Our target today is a bacterial protein of the DUF1877 family, a domain of unknown function, and the sequence we work with may be only one domain of it. The binder is a minibinder of 73 residues. Everything I describe, the structures as much as the verdicts, comes out of computation and not from a binding measurement, so whether any of these designs really binds is unknown.

The target chain reads: MGMIGLFKKMTEEEVERYRDGDDFPYDAVDCDIDKSWELIHYLLTGDIADGEPPLGYVIPLCDEVEHVERATMAAILTPLQVKAAADGLAAIDSTAFTDRFDFDAMMADEVYPLREGEVEKELYDYLWQNFCDLKAFYQAAGASGSHVVFEIC

The site on the target is mostly loop. One stretch runs from L61 through H67 to T72, leading into the strand residues M73 and A74. Another covers E110 to R115. Around them sit the N-terminal M1, G2 and M3, the loop residues I48, A49 and D50, and a helix offering W37 and E38. It is a mixed surface: greasy patches around M73, W37 and Y112, with charges dotted between them, acidic at E38, D50, D63, E69 and E110, basic at K35, R70 and R115.

The starting binder reads: PFYDLEIAKKYSDKSYEEQKKLIKELPTLEAKYELALILFNAIRLGAKGDKEAKREFAKLFNIALPAYDDMAQ

Predicted starting complex, target first:
């Protein structure tokens, strides 16, 4: 158990029901990036609290997205924001990802879920795998013109 | 409501070591989670457009969330 980042593609109708109180479909998520959401946001934007769009939309923590007050930590992206995030991610190959990865900065800023004794290569491989899953998710969501709902739970 | 700026400010007005101690000493899993949720929503809903408040609340969130995880193990 831990605070994991979960993503679901939703139609406009599903989003309206979600806003009205429908549960997030925890057993049928489209992407689960485990505890990597704050580290990936930091890698993409340099920030844990904000983050410049369009990469700031990928882990939707910035002011520009709709934040939903629920018993979890929730945000909604519009189809335009999803497409912008997907396009931003498409520009980040393995070389660009590696250039953004800064183990010392992540450790110094105590980004969740880092602890003492983290091994740089293991963290890199962990983030890369989750980033690839997330990139594939946004590519599919952008192509289908979907909303995205993100929860940390 | 799932955020309370007065609670968030109460914690942010402490030194870093005091913040860590107070958060670690919260007695239940539920209390730690509630604080993390209050801080998350304070950052995104309550402190929208206030970079200084966001920075202070984000620091607290990065203490509270690990404290929740440690207890949830």
């Amino acid at each position: 158990m831990g605070m994991i980042g979960l993503f679901k593609k939703m139609t406009e109708e599903e989003v309206e029901r979600y806003r009205d109180g429908d549960d997030f479909p925890y057993d049928a998520v489209d992407c689960d990036i485990d505890k990597s959401w704050e580290l990936i946001h930091y890698l993409l934007t340099g920030d844990i609290a904000d983050g410049e769009p369009p990469l700031g939309y990928v882990i939707p923590l910035c002011d520009e997205v709709e934040h939903v007050e629920r018993a979890t930590m929730a945000a909604i992206l519009t189809p335009l924001q999803v497409k912008a995030a997907a396009d931003g991610l498409a520009a980040i190959d393995s070389t660009a990802f590696t250039d953004r990865f800064d183990f010392d900065a992540m450790m110094a800023d105590e980004v969740y879920p880092l602890r003492e004794g983290e091994v740089e290569k293991e963290l890199y491989d962990y983030l890369w795998q989750n980033f690839c899953d997330l990139k594939a998710f946004y590519q599919a969501a952008g192509a289908s013109g979907s909303h995205v709902v993100f929860e940390i739970c | 409501p799932f955020y309370d700026l007065e609670i968030a400010k109460k914690y942010s007005d402490k030194s870093y070591e005091e913040q860590k101690k107070l958060i670690k000493e919260l007695p239940t899993l539920e209390a730690k989670y509630e604080l993390a949720l209050i801080l998350f929503n304070a950052i995104r809903l309550g402190a929208k457009g206030d970079k200084e408040a966001k920075r202070e609340f984000a620091k607290l969130f990065n203490i509270a969330l690990p404290a929740y995880d440690d207890m949830a193990q």

In its modelled pose, the binder's helix 3 and helix 4 do most of the work. On helix 3, Y33, L37, F40, R44 and L45 run along the target's 61 to 73 region. On helix 4, F61 and L65 cover the target's W37, while D69 and D70 pair with the target's K35 and R115. The binder's K54 sits between two target acids, D50 and D63. This design is our first template, and each mutant is compared with the template of the moment.

The first mutant carries F40L, in the middle of the binder's helix 3. In comparison to the template, the binder with F40L shows a predicted loss of affinity for the target. In the template, F40 lies against the target's L61, M73 and I152. The leucine keeps M73 and I152 but lets go of L61, and nearby the binder's L37 gives up A71 and M73 while picking up M3. My inference is that leucine, smaller and without a ring, fills this apolar patch less well. The template keeps F40.

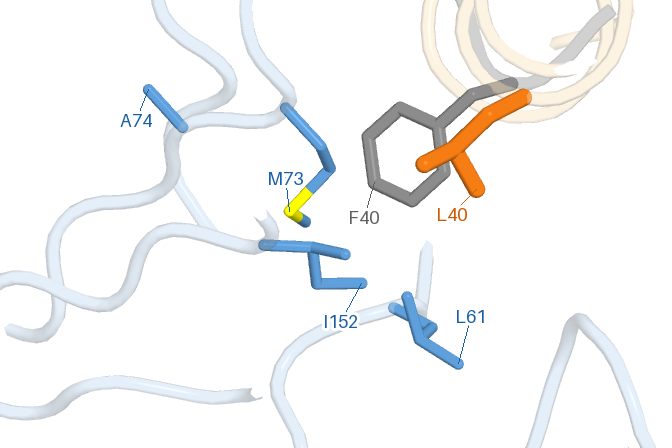
Close-up of F40L, with the old side chain in gray, the new one in orange and the target's L61, M73, A74 and I152 in blue. The close-ups each come from a single predicted structure, whose polar contacts are dashed; a bond that most other predictions lack is treated as absent in the text.

Next comes L45F, one turn further along the same helix. Variant L45F, judged against the target: a large predicted gain in affinity. The template's L45 touches the target's H67 and E69. The phenylalanine stays on H67 and reaches V68 instead of E69, and the binder's Y33 now also meets the target's M73. A plausible reason is that a larger, aromatic side chain makes more of the surface around H67. This substitution is carried forward, so the template now has F45.

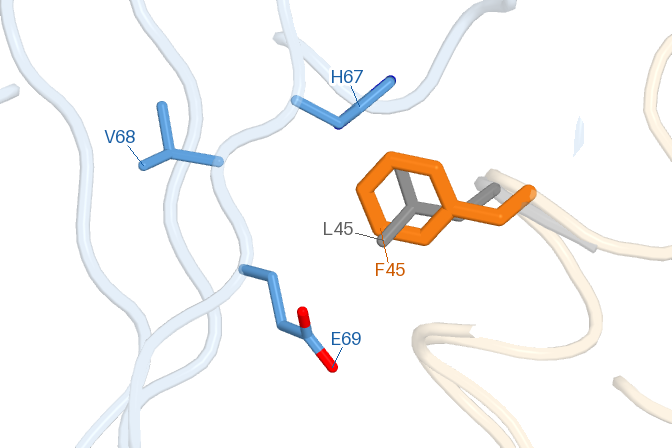
Close-up of L45F beside the target's H67, V68 and E69.

Now R44Q, the neighbor of that new phenylalanine. If I had to sum up R44Q in a word, it'd be neutral, as far as the prediction goes. The template's R44 rests on the target's L61 and H67. Glutamine stays on H67, adds a hydrogen bond to it, and makes another to the backbone of L61. Perhaps the new polar contacts simply offset what the longer arginine provided. R44 stays in the template.

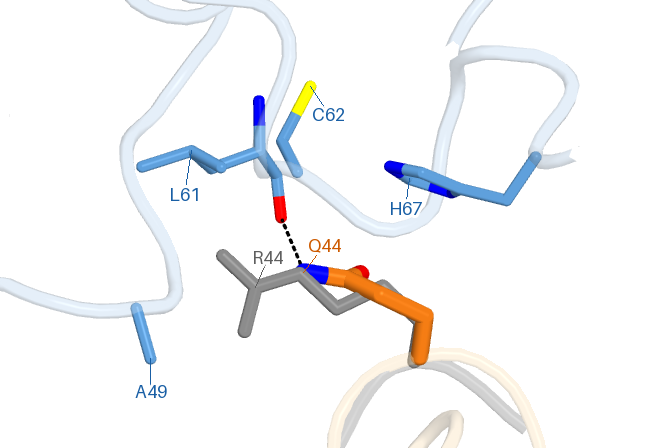
Close-up of R44Q near the target's A49, L61, C62 and H67.

We move to the far end of helix 4 for D69E. In comparison to the template, the binder carrying D69E shows a predicted loss of affinity for the target. D69 forms a salt bridge with the target's K35 and a hydrogen bond to Y112. The glutamate, same charge but one carbon longer, keeps both and even adds a touch on G2 and a hydrogen bond to the backbone of M3. So the contact list looks richer while the verdict is poorer, and the contacts don't explain it. The template holds on to D69.

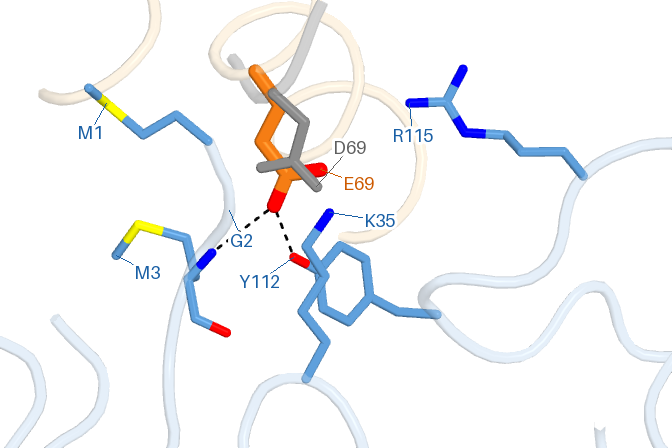
Close-up of D69E with the target's M1, G2, M3, K35, Y112 and R115.

On the same helix, the next substitution is P66L. Variant P66L, judged against the target: a predicted gain in affinity. In the template, P66 meets only the target's Y112. The leucine covers Y112, P113 and R115, and the backbone at position 66 now hydrogen-bonds to R115. The likely reason is size: a larger apolar side chain has more to offer a loop that presents a tyrosine and a proline. L66 joins F45 in the template.

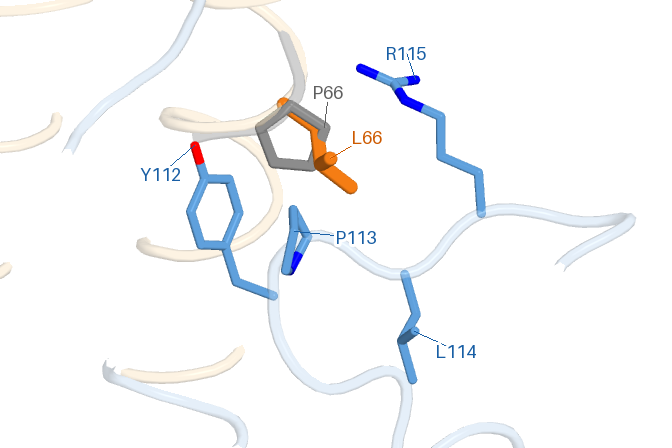
Close-up of P66L against the target's Y112, P113, L114 and R115.

The following mutant makes two substitutions at once: F2L, in the binder's N-terminal loop, and D69I, on helix 4. If I had to sum up the pair in a word, it'd be neutral, on prediction. F2 covers the target's E69, R70 and A71; the leucine keeps only E69, though the backbone there gains a hydrogen bond to it. At 69, isoleucine cannot hold the salt bridge with the target's K35 or the hydrogen bond to Y112, and it settles against G2 and K35 instead. The binder's L66 also loses its contacts with R115. It is a surprise that so much can go without a visible cost. The two changes may offset each other, but nothing here separates them. The template is unchanged.

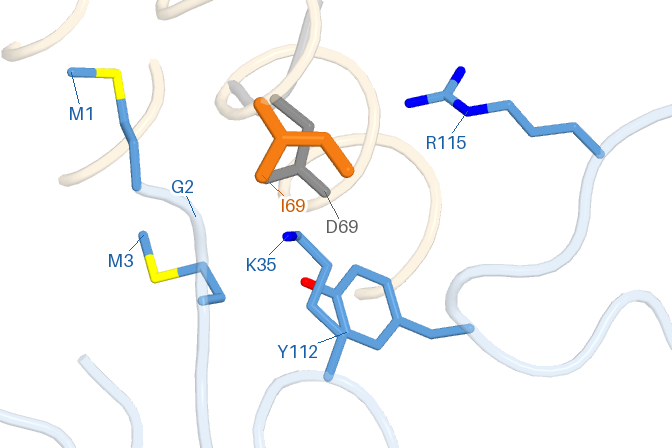
Close-up of D69I, one of this mutant's two substitutions, with the target's M1, G2, M3, K35, Y112 and R115.

Back to position 44, with R44H. In comparison to the template, the binder carrying R44H shows no real change in predicted affinity for the target. The histidine touches the same two target residues as the arginine, L61 and H67. With the contacts preserved, a level result is easy to accept. R44 remains.

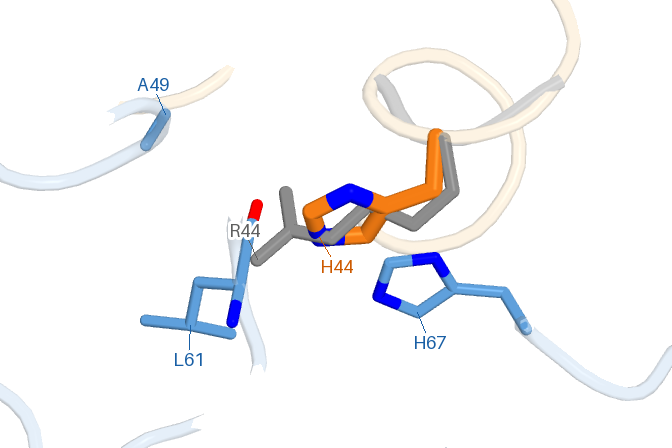
Close-up of R44H beside the target's A49, L61 and H67.

We return to position 40 as well, this time with F40Y. Variant F40Y, judged against the target: no clear predicted change in affinity. Like the leucine we saw there, tyrosine keeps the target's M73 and I152 and loses L61. Unlike the leucine, it keeps an aromatic ring, and that may be why it holds level. Elsewhere, the binder's R44 gains a hydrogen bond to the backbone of L61, and K54 now touches A49. F40 stays in the template.

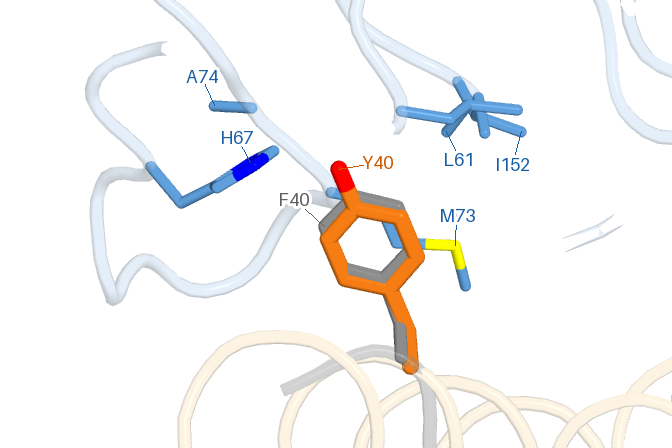
Close-up of F40Y near the target's L61, H67, M73, A74 and I152.

Position 66 comes up again with L66M. If I had to sum up L66M in a word, it'd be neutral, by prediction. Methionine covers the same target residues as the leucine, Y112, P113 and R115, but the backbone hydrogen bond to R115 is gone. The two side chains are both apolar and of similar size, which probably accounts for the tie. The template keeps L66.

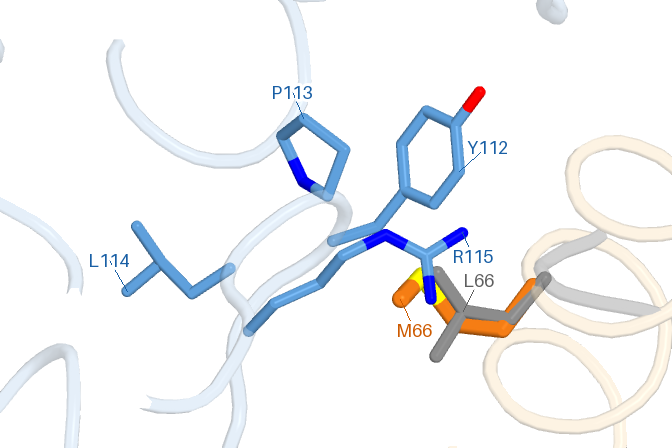
Close-up of L66M against the target's Y112, P113, L114 and R115.

Same position, different chemistry: L66Q. In comparison to the template, the binder carrying L66Q shows about the same predicted affinity for the target. The leucine's apolar contacts disappear, and glutamine makes hydrogen bonds to the backbone of the target's P113 and L114. A polar side chain seems able to pay its way here by bonding to the exposed loop backbone. Again, L66 stays.

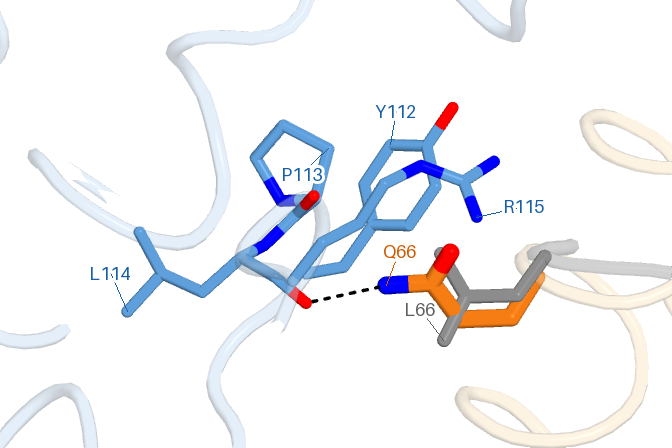
Close-up of L66Q with the target's Y112, P113, L114 and R115.

Another double mutant follows, Y33V with R44M, both on helix 3. Variant Y33V with R44M, judged against the target: no clear predicted change in affinity. Y33 leans on the target's M3 and M73 and hydrogen-bonds to the backbone of A71; the valine, much smaller, keeps no steady contact at all. M44, meanwhile, touches L61 and H67 just as R44 does. The contacts don't tell us why losing Y33 costs nothing visible, and since the two changes arrive together, I wouldn't call Y33 dispensable. Neither substitution is kept.

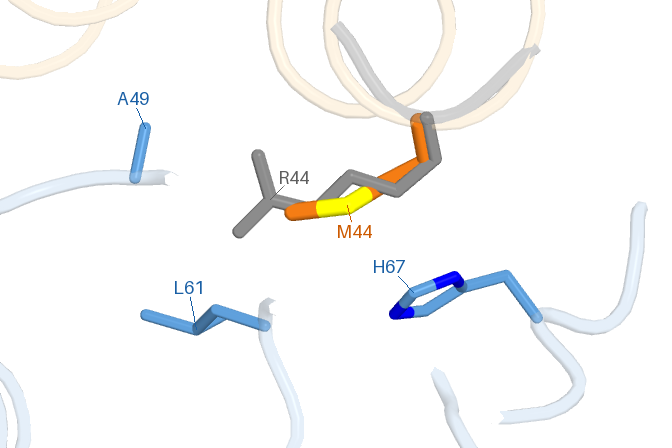
Close-up of R44M, one of this mutant's two substitutions, near the target's A49, L61 and H67.

Next is N62S together with D69L, both on helix 4. If I had to sum up this pair in a word, it'd be worse, on prediction. N62 hydrogen-bonds to the target's E38 and to the backbone of E110, and touches Y112; serine, being shorter, keeps only the bond to E38. At 69, the leucine touches K35 but gives up the salt bridge and the bond to Y112. The binder's K48 and G49 also lose their contacts with D63. The lost polar contacts may well matter, but we can't say which substitution is to blame. The template stands.

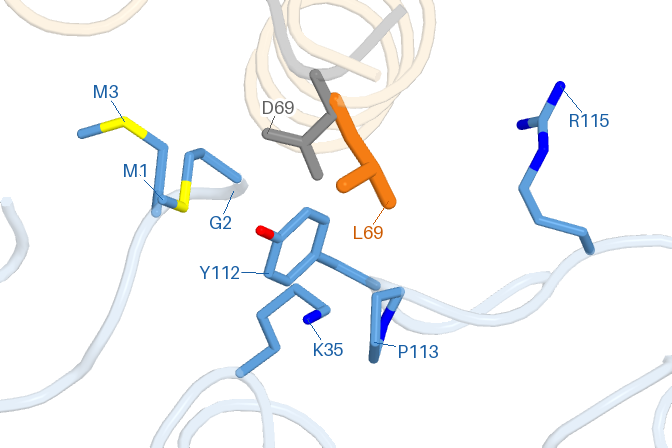
Close-up of D69L, one of this mutant's two substitutions, with the target's M1, G2, M3, K35, Y112, P113 and R115.

Now F2Y, in the N-terminal loop, with Y16K, on helix 2. In comparison to the template, the binder carrying F2Y and Y16K shows a predicted gain in affinity for the target. At position 2, the tyrosine touches the same target residues as the phenylalanine, E69, R70 and A71. At 16, a hydrogen bond from tyrosine to the target's E110 becomes a salt bridge from lysine. Opposite charges make that second change an attractive explanation, but the pair is tested together, so the credit stays shared. Both are carried forward: the template now has Y2 and K16 alongside F45 and L66.

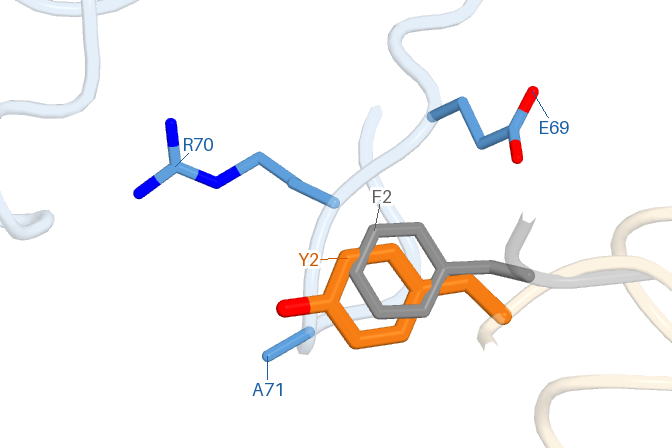
Close-up of F2Y, one of this mutant's two substitutions, beside the target's E69, R70 and A71.

That invites a look at position 2 alone, with Y2S. Variant Y2S, judged against the target: no clear predicted change in affinity. The serine is too small to keep any steady contact with the target, and the binder's D4 ends up near E69, acid beside acid. Even so, the verdict holds level, so the tyrosine's contacts with E69, R70 and A71 appear to contribute little by themselves. Y2 stays in the template.

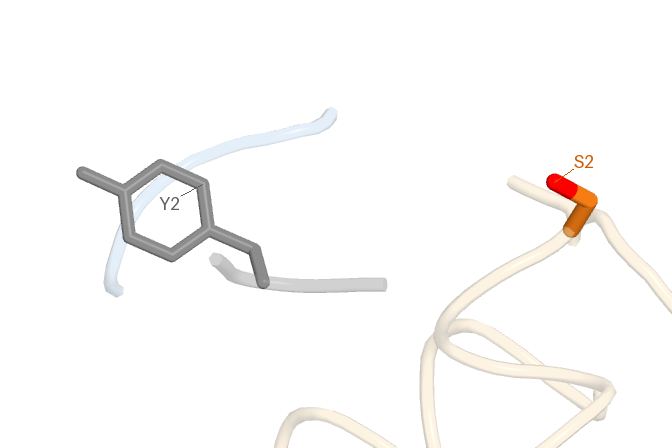
Close-up of Y2S, with the old binder laid onto the new pose and no target residue close enough to be drawn.

Then N62L, on helix 4. If I had to sum up N62L in a word, it'd be worse, again by prediction. The asparagine's hydrogen bond to the target's E38 goes, and the leucine lies against E38, I48 and Y112. It gains surface contact, but an apolar side chain can't satisfy a charged glutamate, which is my best guess at the cause. The binder's R44 and K54 also lose contacts around A49 and D50. The template keeps N62.

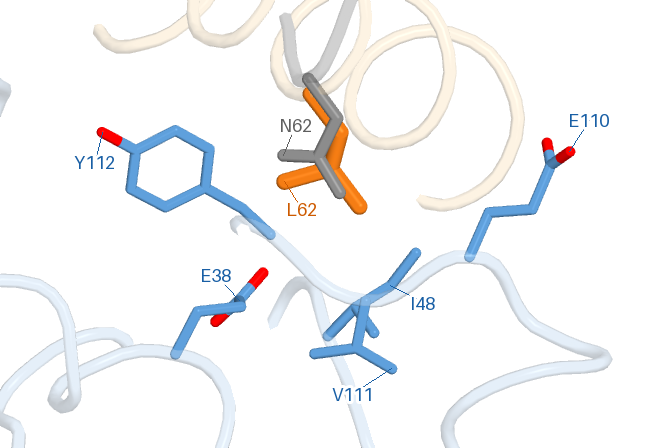
Close-up of N62L near the target's E38, I48, E110, V111 and Y112.

And R44S, on helix 3. In comparison to the template, the binder carrying R44S shows no real change in predicted affinity for the target. In this template, R44 hydrogen-bonds to the backbone of the target's A49 and L61 and touches L61 and H67. The serine keeps to H67, with a hydrogen bond of its own. Nearby, the binder's K51 reaches D50 and N62 reaches Y112, which may compensate for the lost reach. R44 remains.

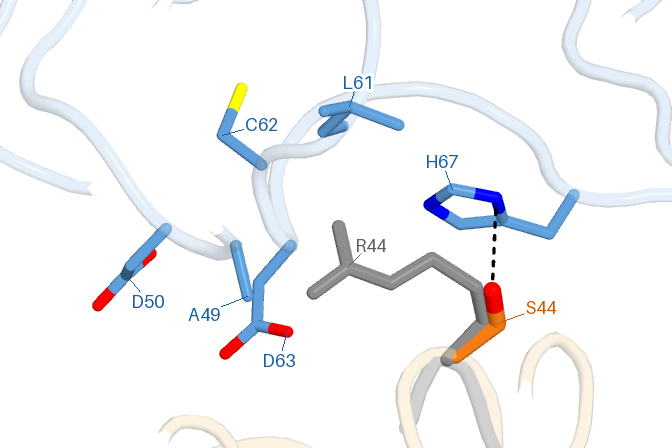
Close-up of R44S with the target's A49, D50, L61, C62, D63 and H67.

So the best design overall is the one with L45F, P66L, F2Y and Y16K, predicted to be far better than the starting binder. Its sequence reads: PYYDLEIAKKYSDKSKEEQKKLIKELPTLEAKYELALILFNAIRFGAKGDKEAKREFAKLFNIALLAYDDMAQ

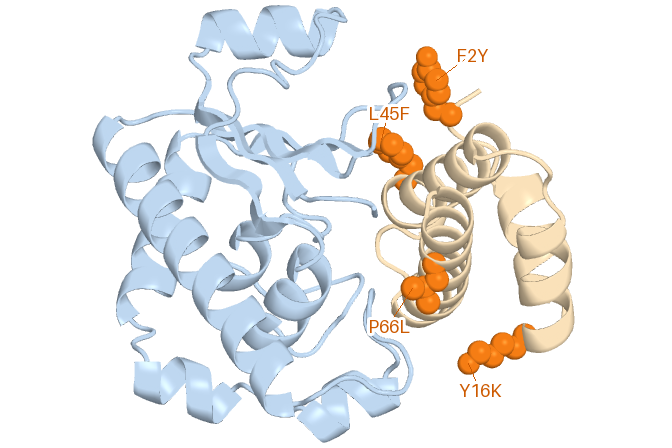
The whole final complex, target in pale blue and binder in pale orange, with the side chains that differ from the start shown as orange spheres.

What does this target want from a binder, then, as far as the predictions go? They favor an aromatic side chain at position 45, against the target's H67; that single change brings a large gain. They favor a ring at position 40 too, over M73 and I152, where phenylalanine and tyrosine come out level and leucine falls behind. At 66, facing the loop from Y112 to R115, leucine improves on proline, while methionine and glutamine do about as well as leucine, so reach seems to matter more than greasiness.

At 62, keep a polar side chain that can bond to the target's E38. Leucine is worse there, and serine also loses out, though only in company with D69L. At 69, aspartate is the safe choice: glutamate is worse on its own, leucine is worse alongside N62S, and isoleucine holds level alongside F2L, so the case for its salt bridge with K35 is suggestive and not settled. A lysine at 16, facing E110, comes with a gain shared with F2Y, and the serine test hints that position 2 isn't carrying much of it.

Position 44 is forgiving: glutamine, histidine and serine each match arginine, and so does methionine when paired with Y33V. That makes it a place to tune other properties, not to look for affinity. What to avoid is trimming the ring at 40, putting a greasy side chain opposite E38, or assuming that a longer list of contacts means a better binder. D69E gains contacts and is still predicted to be worse.